Designing a minibinder against a DUF1653 domain-containing protein

The surface that this binder covers on its target, a DUF1653 domain-containing protein, consists mostly of strands, with aromatic and aliphatic side chains lying among charged ones. The binder, 86 residues long, meets it with two helices and part of a sheet. All structures and binding outcomes described here are computed predictions, not measurements.

Target sequence: MNTREIKIGAKYRHFKGNEYLVLHVAKHSETLEEYVVYQALYGERGIWIRPLEMFLSMKEVEEKQVFRFEEIL

Starting binder: MSRLEVEEAAIFFFMRSILKDIVGGIEVTSTSFERREIDGEEYIAVNARARDVDGNELSYELPMDEESFEFVVRSSAKALGLDLSN

A model of the two together, with the target as the first chain:
């Protein structure tokens, strides 16, 4: 279970180190599932999408739970 | 239906609605997707063609990692009543 709330307009760091800006949270009108639209702050600054629950999820790295994406200032 | 045909239907279904929420005022007319690689990381490039209320043709790309693509395909196929067990 993940109780974090996503912050539109905030920066997040992926556990592999790359940084992203959250642009929007969209809801699929048919499935009602929510998706995060976010932009890479590196390279060509591509825009990506993934399920909101997955964006806010934890990931196990070396037997330690870490945030898949962690808000940064 | 083959797995690919299910994926194609699922992606069209997904993009039709999600782009309408993100952009508004458009109608998706076709979609495609292909596997690509950047910096040694694989991803799925999902593309859509759409038309706005004035008849202009627009194109969108929404890349996804494999985990996100699989989620979208499974969720959309379920909503469409399509079988992915093959």
């Amino acid at each position: 279970m993940n109780t974090r709330e996503i912050k539109i307009g905030a920066k997040y760091r992926h556990f592999k180190g790359n940084e992203y800006l959250v642009l929007h949270v969209a809801k699929h009108s048919e499935t009602l599932e929510e998706y995060v639209v976010y932009q890479a702050l590196y390279g060509e600054r591509g825009i990506w999408i993934r399920p909101l629950e997955m964006f806010l999820s934890m990931k196990e790295v070396e037997e330690k739970q870490v945030f898949r994406f962690e808000e940064i200032l | 239906m083959s797995r690919l045909e299910v994926e194609e239907a699922a992606i069209f279904f997904f993009m039709r609605s999600i782009l309408k929420d993100i952009v508004g005022g458009i109608e998706v007319t076709s979609t495609s997707f292909e596997r690509r690689e950047i910096d040694g990381e694989e991803y799925i490039a999902v593309n859509a063609r759409a038309r706005d209320v004035d008849g202009n043709e627009l194109s969108y790309e929404l890349p996804m990692d494999e985990e996100s693509f699989e989620f979208v395909v499974r969720s959309s196929a379920k909503a469409l009543g399509l079988d992915l067990s093959n």

At the start, the binder's first helix lies against target Ala26, His28 and Tyr35, its third strand runs along target Ile47 to Ile49, and its second helix reaches target Glu33, Pro51 and Met54. Each mutant is made from and compared with the reference, the best design so far.

What happens when Glu61Asp and Leu62Asn are made together in the binder's third strand?

Result: Predicted binding is reduced, and the starting design remains the reference. Binder Glu61 has no stable target contact, whereas Leu62 rests against target Ile49. The mutant cannot be placed reliably on the target. Putting a polar amide beside an isoleucine is a plausible cause, although the two mutations are not tested separately.

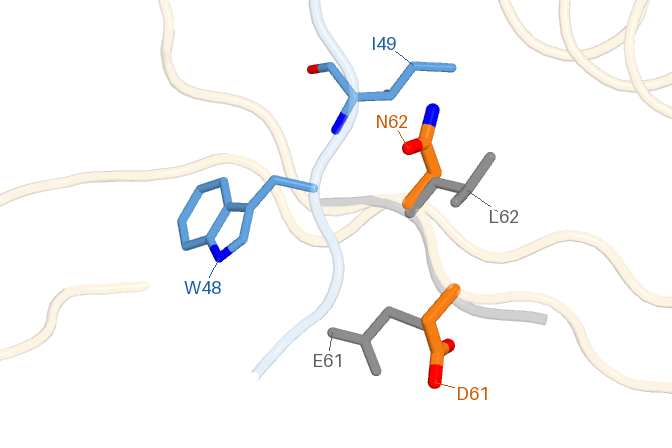
Leu62Asn and Glu61Asp are overlaid on the earlier pose near target Trp48 and Ile49, with old side chains gray, new ones orange and target residues blue. The close-ups each come from a single predicted structure, whose polar contacts are dashed; the text counts only contacts that most of the models share.

How does Ser68Thr, in the binder's second helix, fare?

Result: It is predicted to boost binding greatly, and this mutant becomes the reference. Serine lies against target Arg50, while threonine lies against target Pro51. The added methyl group probably suits the nonpolar proline ring, and the gain comes despite the loss of a backbone hydrogen bond between binder Pro63 and target Ile49.

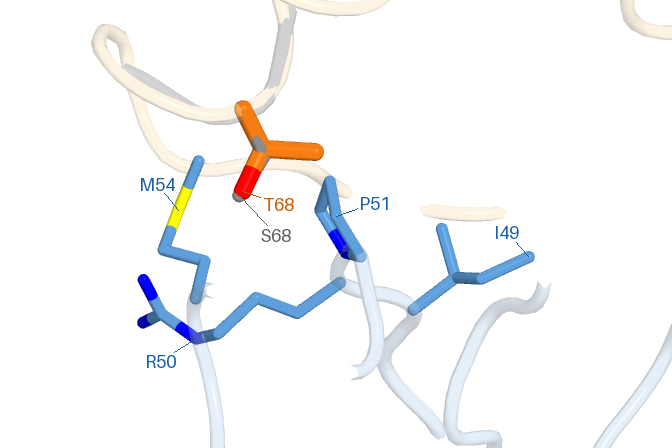
Ser68Thr is shown with target Ile49, Arg50, Pro51 and Met54.

What does Met64Trp do in the binder's third strand?

Result: Predicted binding is sharply reduced, so methionine stays. Met64 leans on target Ile49, and with tryptophan no dependable bound arrangement emerges. A rigid double ring may not fit where the flexible methionine does.

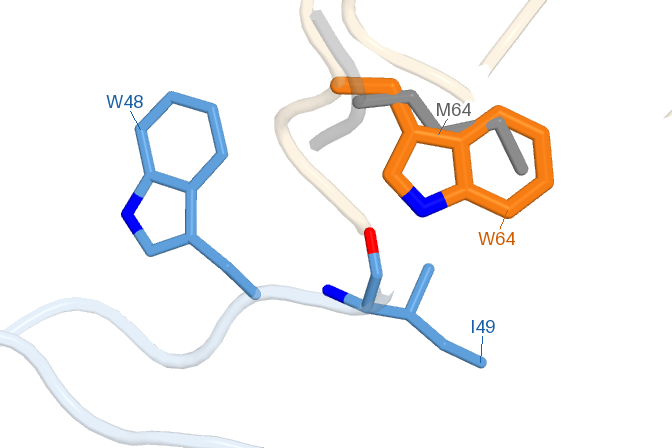
Met64Trp is overlaid on the earlier pose beside target Trp48 and Ile49.

What follows from pairing Glu41Asp, in the binder's second strand, with Val72Ala, in its second helix?

Result: The pair is predicted to diminish binding severely and is dropped. In the reference, Glu41 forms a salt bridge with target Lys16 and Val72 touches target Tyr35. The mutant's placement is uncertain. Both side chains get shorter, so either may fall short of its partner.

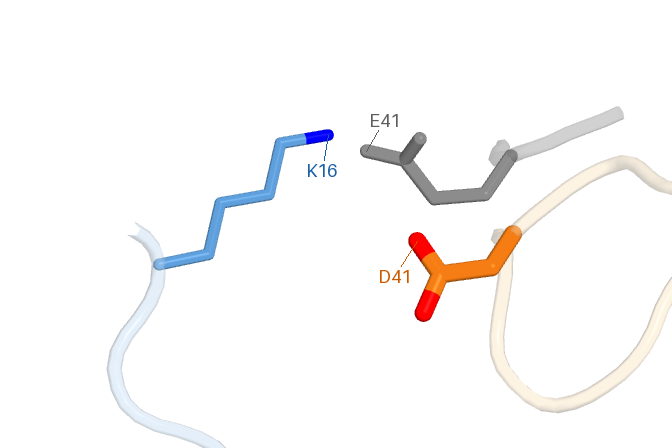
Glu41Asp is shown with target Lys16.

How does the binder respond to Met64Ile?

Result: Predicted binding is reduced, and the reference stands. Isoleucine only grazes target Trp48 and Ile49, where methionine sits against Ile49. Elsewhere, binder Phe14 trades target His28 for Ile49, and binder Val72 leaves target Tyr35. The shorter, branched side chain seems to lack methionine's reach.

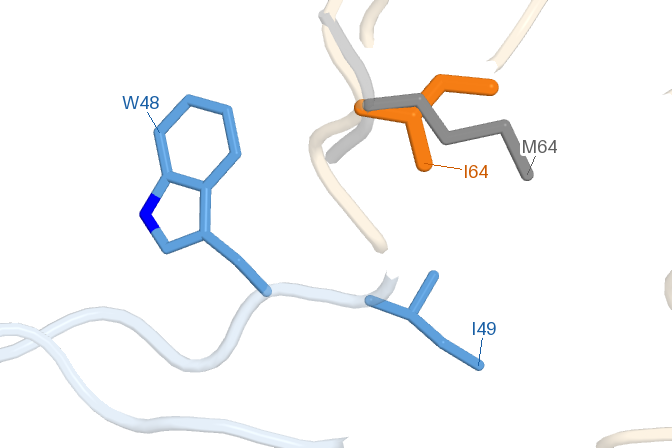
Met64Ile appears beside target Trp48 and Ile49.

What is the effect of Ser75Tyr in the binder's second helix?

Result: It is predicted to diminish binding greatly, so serine is kept. Ser75 hydrogen bonds to target Glu33, while the mutant finds no convincing position on the target. Tyrosine also has a hydroxyl, but carries it much farther out, on a ring that may crowd the site.

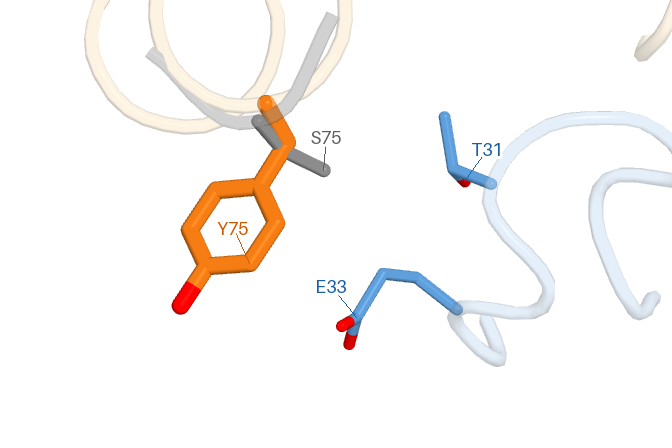
Ser75Tyr is shown with target Thr31 and Glu33.

And Val72Asn, one turn back along that helix?

Result: Predicted binding is much reduced, and valine stays. Val72 offers a nonpolar surface to target Tyr35, and with asparagine the complex cannot be modelled with confidence. An amide is costly to bury without hydrogen-bond partners, which may explain the loss.

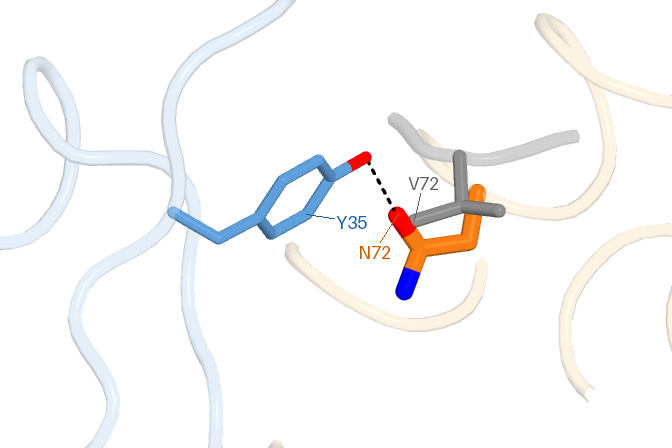
Val72Asn appears next to target Tyr35.

What comes of Phe71Leu, at the neighbouring binder position?

Result: A large reduction in predicted binding leaves the reference as it is. Phe71 spans target Glu33, Tyr35, Pro51 and Met54, whereas the leucine mutant has no well-defined placement. Leucine is also hydrophobic, so shape may be what matters in this particular reference.

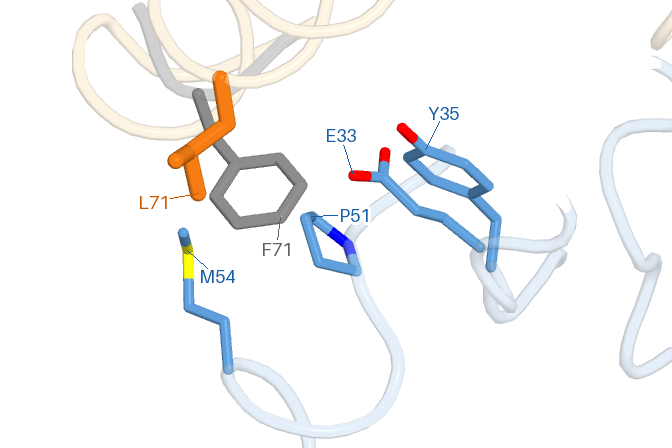
Phe71Leu is shown among target Glu33, Tyr35, Pro51 and Met54.

How does Phe14Tyr, in the binder's first helix, turn out?

Result: It is predicted to diminish binding steeply and is not kept. Phe14 nestles against target His28 and Tyr35, and the mutant yields no trustworthy complex. The only addition is a hydroxyl, which suggests that this site accommodates a polar ring tip poorly.

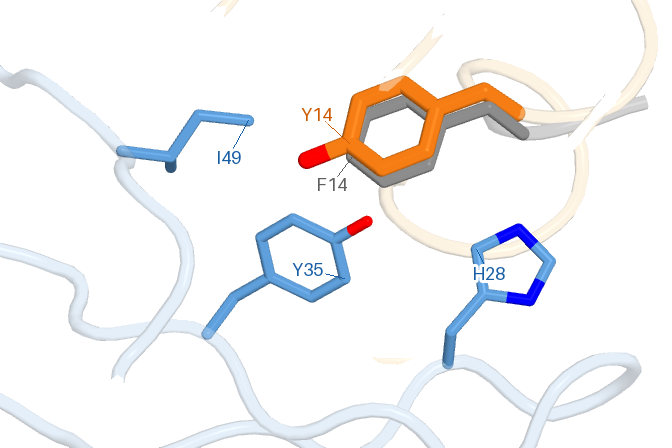
Phe14Tyr is shown with target His28, Tyr35 and Ile49.

What if the binder takes Met64Gln and Phe71Ser together?

Result: Predicted binding is greatly reduced, and neither is carried forward. Polar side chains replace the methionine on target Ile49 and the ring on the target patch around Pro51, and the binder's position becomes uncertain. Lost hydrophobic contact is a likely reason, but each mutation's share is unknown.

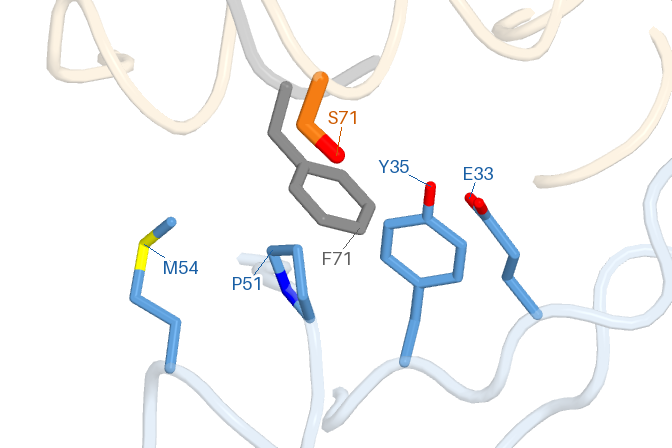
Phe71Ser appears with target Glu33, Tyr35, Pro51 and Met54.

What does Phe14Trp do to the binder?

Result: Predicted binding is reduced, so phenylalanine remains. Tryptophan keeps the contacts with target His28 and Tyr35, adds hydrogen bonds to both and reaches target Ile49. However, binder Ile18 loses target Ala26 and Tyr35. The larger ring may gain its contacts at its neighbour's expense.

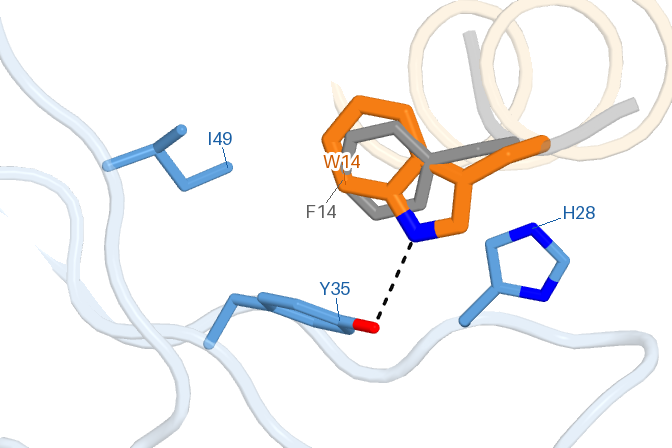
Phe14Trp is shown beside target His28, Tyr35 and Ile49.

What about Ile38Glu, in the binder's first strand, with Ser76Asn, in its second helix?

Result: Predicted binding is improved, and both mutations enter the reference. Neither original residue contacts the target steadily, nor does Glu38, but Asn76 hydrogen bonds to target His28. Meanwhile, binder Ser17 loses its hydrogen bonds to target Ser29, and binder Glu41 its salt bridge to target Lys16. Asparagine's longer reach could explain the gain, though neither mutation is tested alone.

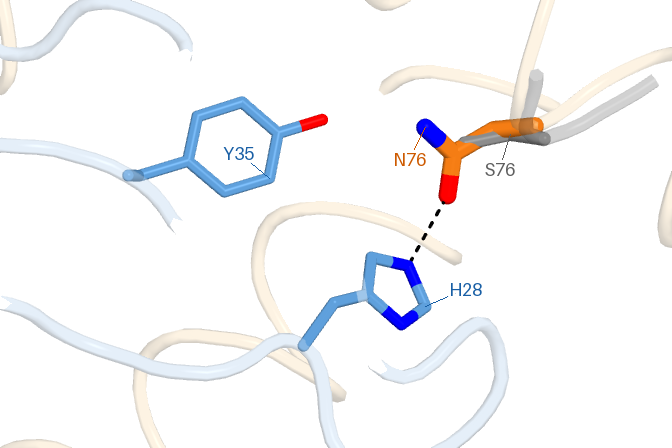
Ser76Asn is shown with target His28 and Tyr35.

How does Glu67Trp, early in the binder's second helix, compare?

Result: It is predicted to diminish binding heavily and is discarded. Glu67 touches target Met54 and forms a salt bridge with target Arg68. Tryptophan retains only the Met54 contact, while binder Phe71 loses its own contact with that methionine. The charge pair is probably worth more here than added nonpolar bulk.

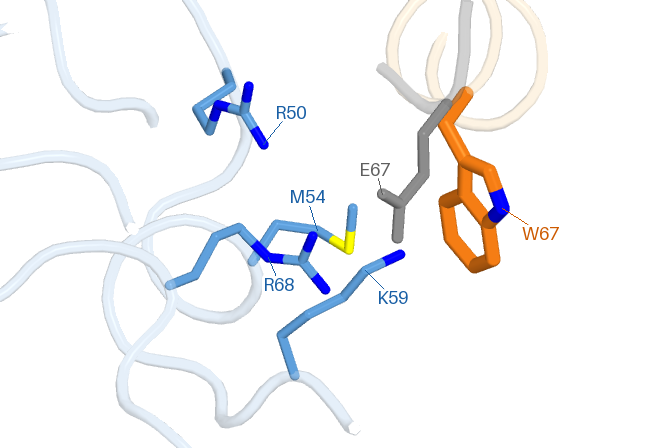
Glu67Trp appears with target Arg50, Met54, Lys59 and Arg68.

What happens with Phe14Asn in the binder's first helix?

Result: Predicted binding is strongly reduced, and the reference holds. Asparagine hydrogen bonds to target Tyr35 but gives up the ring's packing against His28 and Tyr35. Binder Ile18 also parts from target Ala26 and Lys27. A hydrogen bond appears to be a poor substitute for a broad aromatic face.

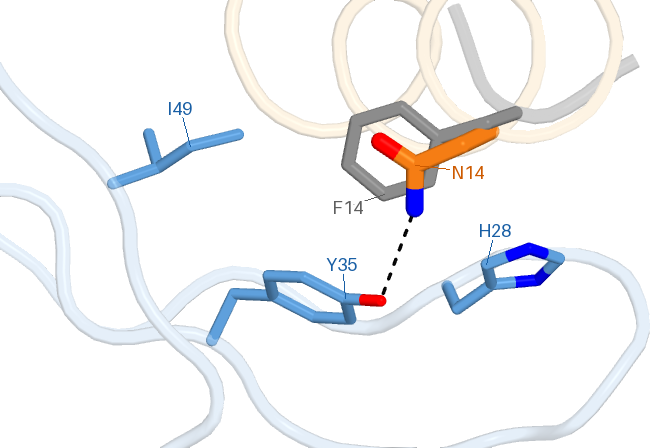
Phe14Asn is shown near target His28, Tyr35 and Ile49.

What is the effect of Pro63Arg in the binder's third strand?

Result: It is predicted to boost binding greatly, giving a new reference. Proline rests on target Ile47 and Trp48. Arginine lies along target Gly46 and Trp48, forms a salt bridge with Glu44, and makes backbone hydrogen bonds with Ile47 and Ile49. Unlike proline, it has a backbone NH to donate, so both strand pairing and charge probably contribute. Binder Glu38 now sits near the like-charged target Glu44, a possible cost.

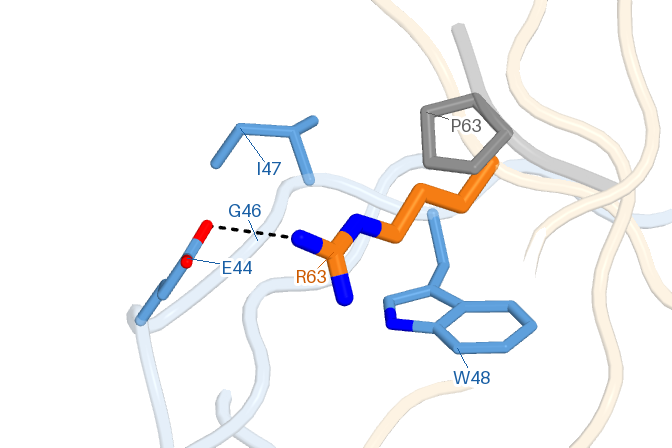
Pro63Arg is shown with target Glu44, Gly46, Ile47 and Trp48.

How does the binder fare with both Glu61Trp and Phe71Val?

Result: Predicted binding is essentially unchanged, and the pair is not adopted. Either residue at binder position 61 merely brushes target Ile47. Val71 touches target Met54 in place of phenylalanine's Glu33 and Pro51. The contacts do not explain why valine is tolerated when leucine is so costly; the accompanying mutation or the altered reference may matter.

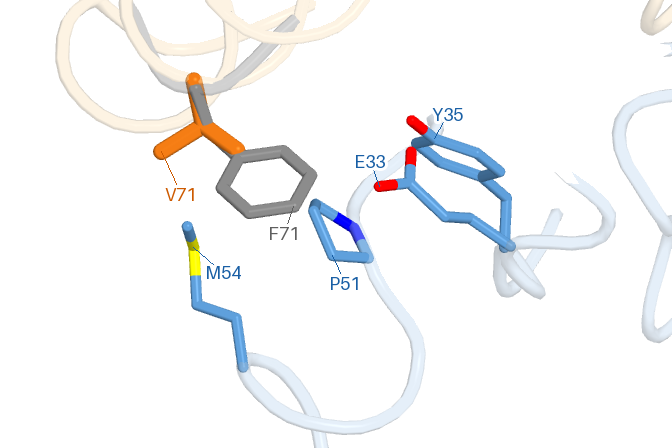
Phe71Val appears among target Glu33, Tyr35, Pro51 and Met54.

What does Ile18Trp do in the binder's first helix?

Result: Predicted binding stays about the same, and isoleucine is retained. Ile18 contacts target Ala26, Lys27, His28 and Tyr35, while tryptophan covers Ala26, Val37 and Ile49. Binder Asp21 loses its hydrogen bond to the backbone of target Lys27, so gains and losses may cancel.

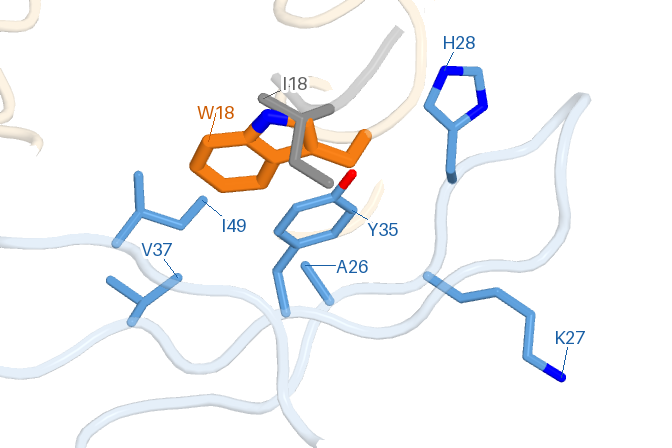
Ile18Trp is shown with target Ala26, Lys27, His28, Tyr35, Val37 and Ile49.

And Phe13His, in the same helix?

Result: There is little change in predicted binding, so the reference stands. Phe13 lies against target His28 and Glu30. Histidine gives up His28 but keeps Glu30 and hydrogen bonds to it, apparently an even trade beside this polar loop.

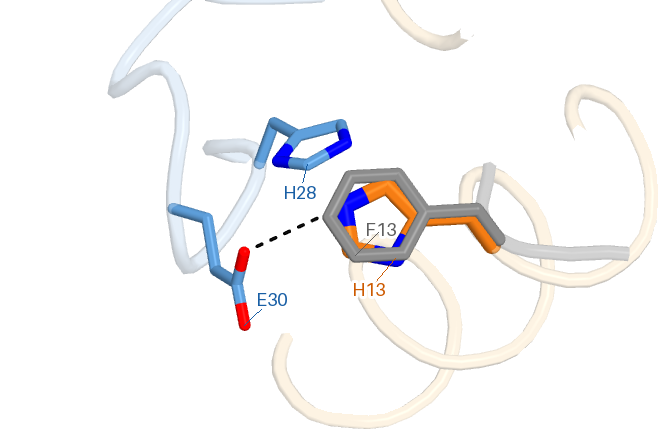
Phe13His appears beside target His28 and Glu30.

The best design overall carries Ile38Glu, Pro63Arg, Ser68Thr and Ser76Asn. Its predicted binding is greatly improved over the start, and its interface is modelled with confidence.

Final binder: MSRLEVEEAAIFFFMRSILKDIVGGIEVTSTSFERREEDGEEYIAVNARARDVDGNELSYELRMDEETFEFVVRSNAKALGLDLSN

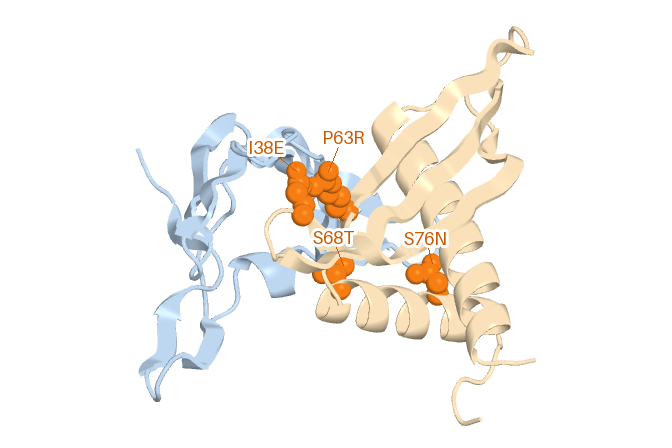
The whole final complex is shown with the target pale blue, the binder pale orange and side chains that differ from the start as orange spheres.

Against this target, the predictions favor closely fitted nonpolar side chains: binder Phe14 on target His28 and Tyr35, Met64 and probably Leu62 on target Ile49, and Val72 on target Tyr35. They strongly favor threonine at binder position 68, against target Pro51, and arginine at 63, pairing with the target strand and reaching Glu44. Around these, they favor matched polar partners: an acid at 67 for target Arg68, a small hydroxyl at 75 for target Glu33, and possibly an amide at 76 for target His28.

Binder positions 13 and 18 tolerate histidine and tryptophan, respectively. Phenylalanine is the safer choice at 71, although valine passes in one combination. The predictions argue against large rings at 64, 67 and 75, isoleucine at 64, a polar residue at 72, and larger or more polar replacements for Phe14, even those that add hydrogen bonds.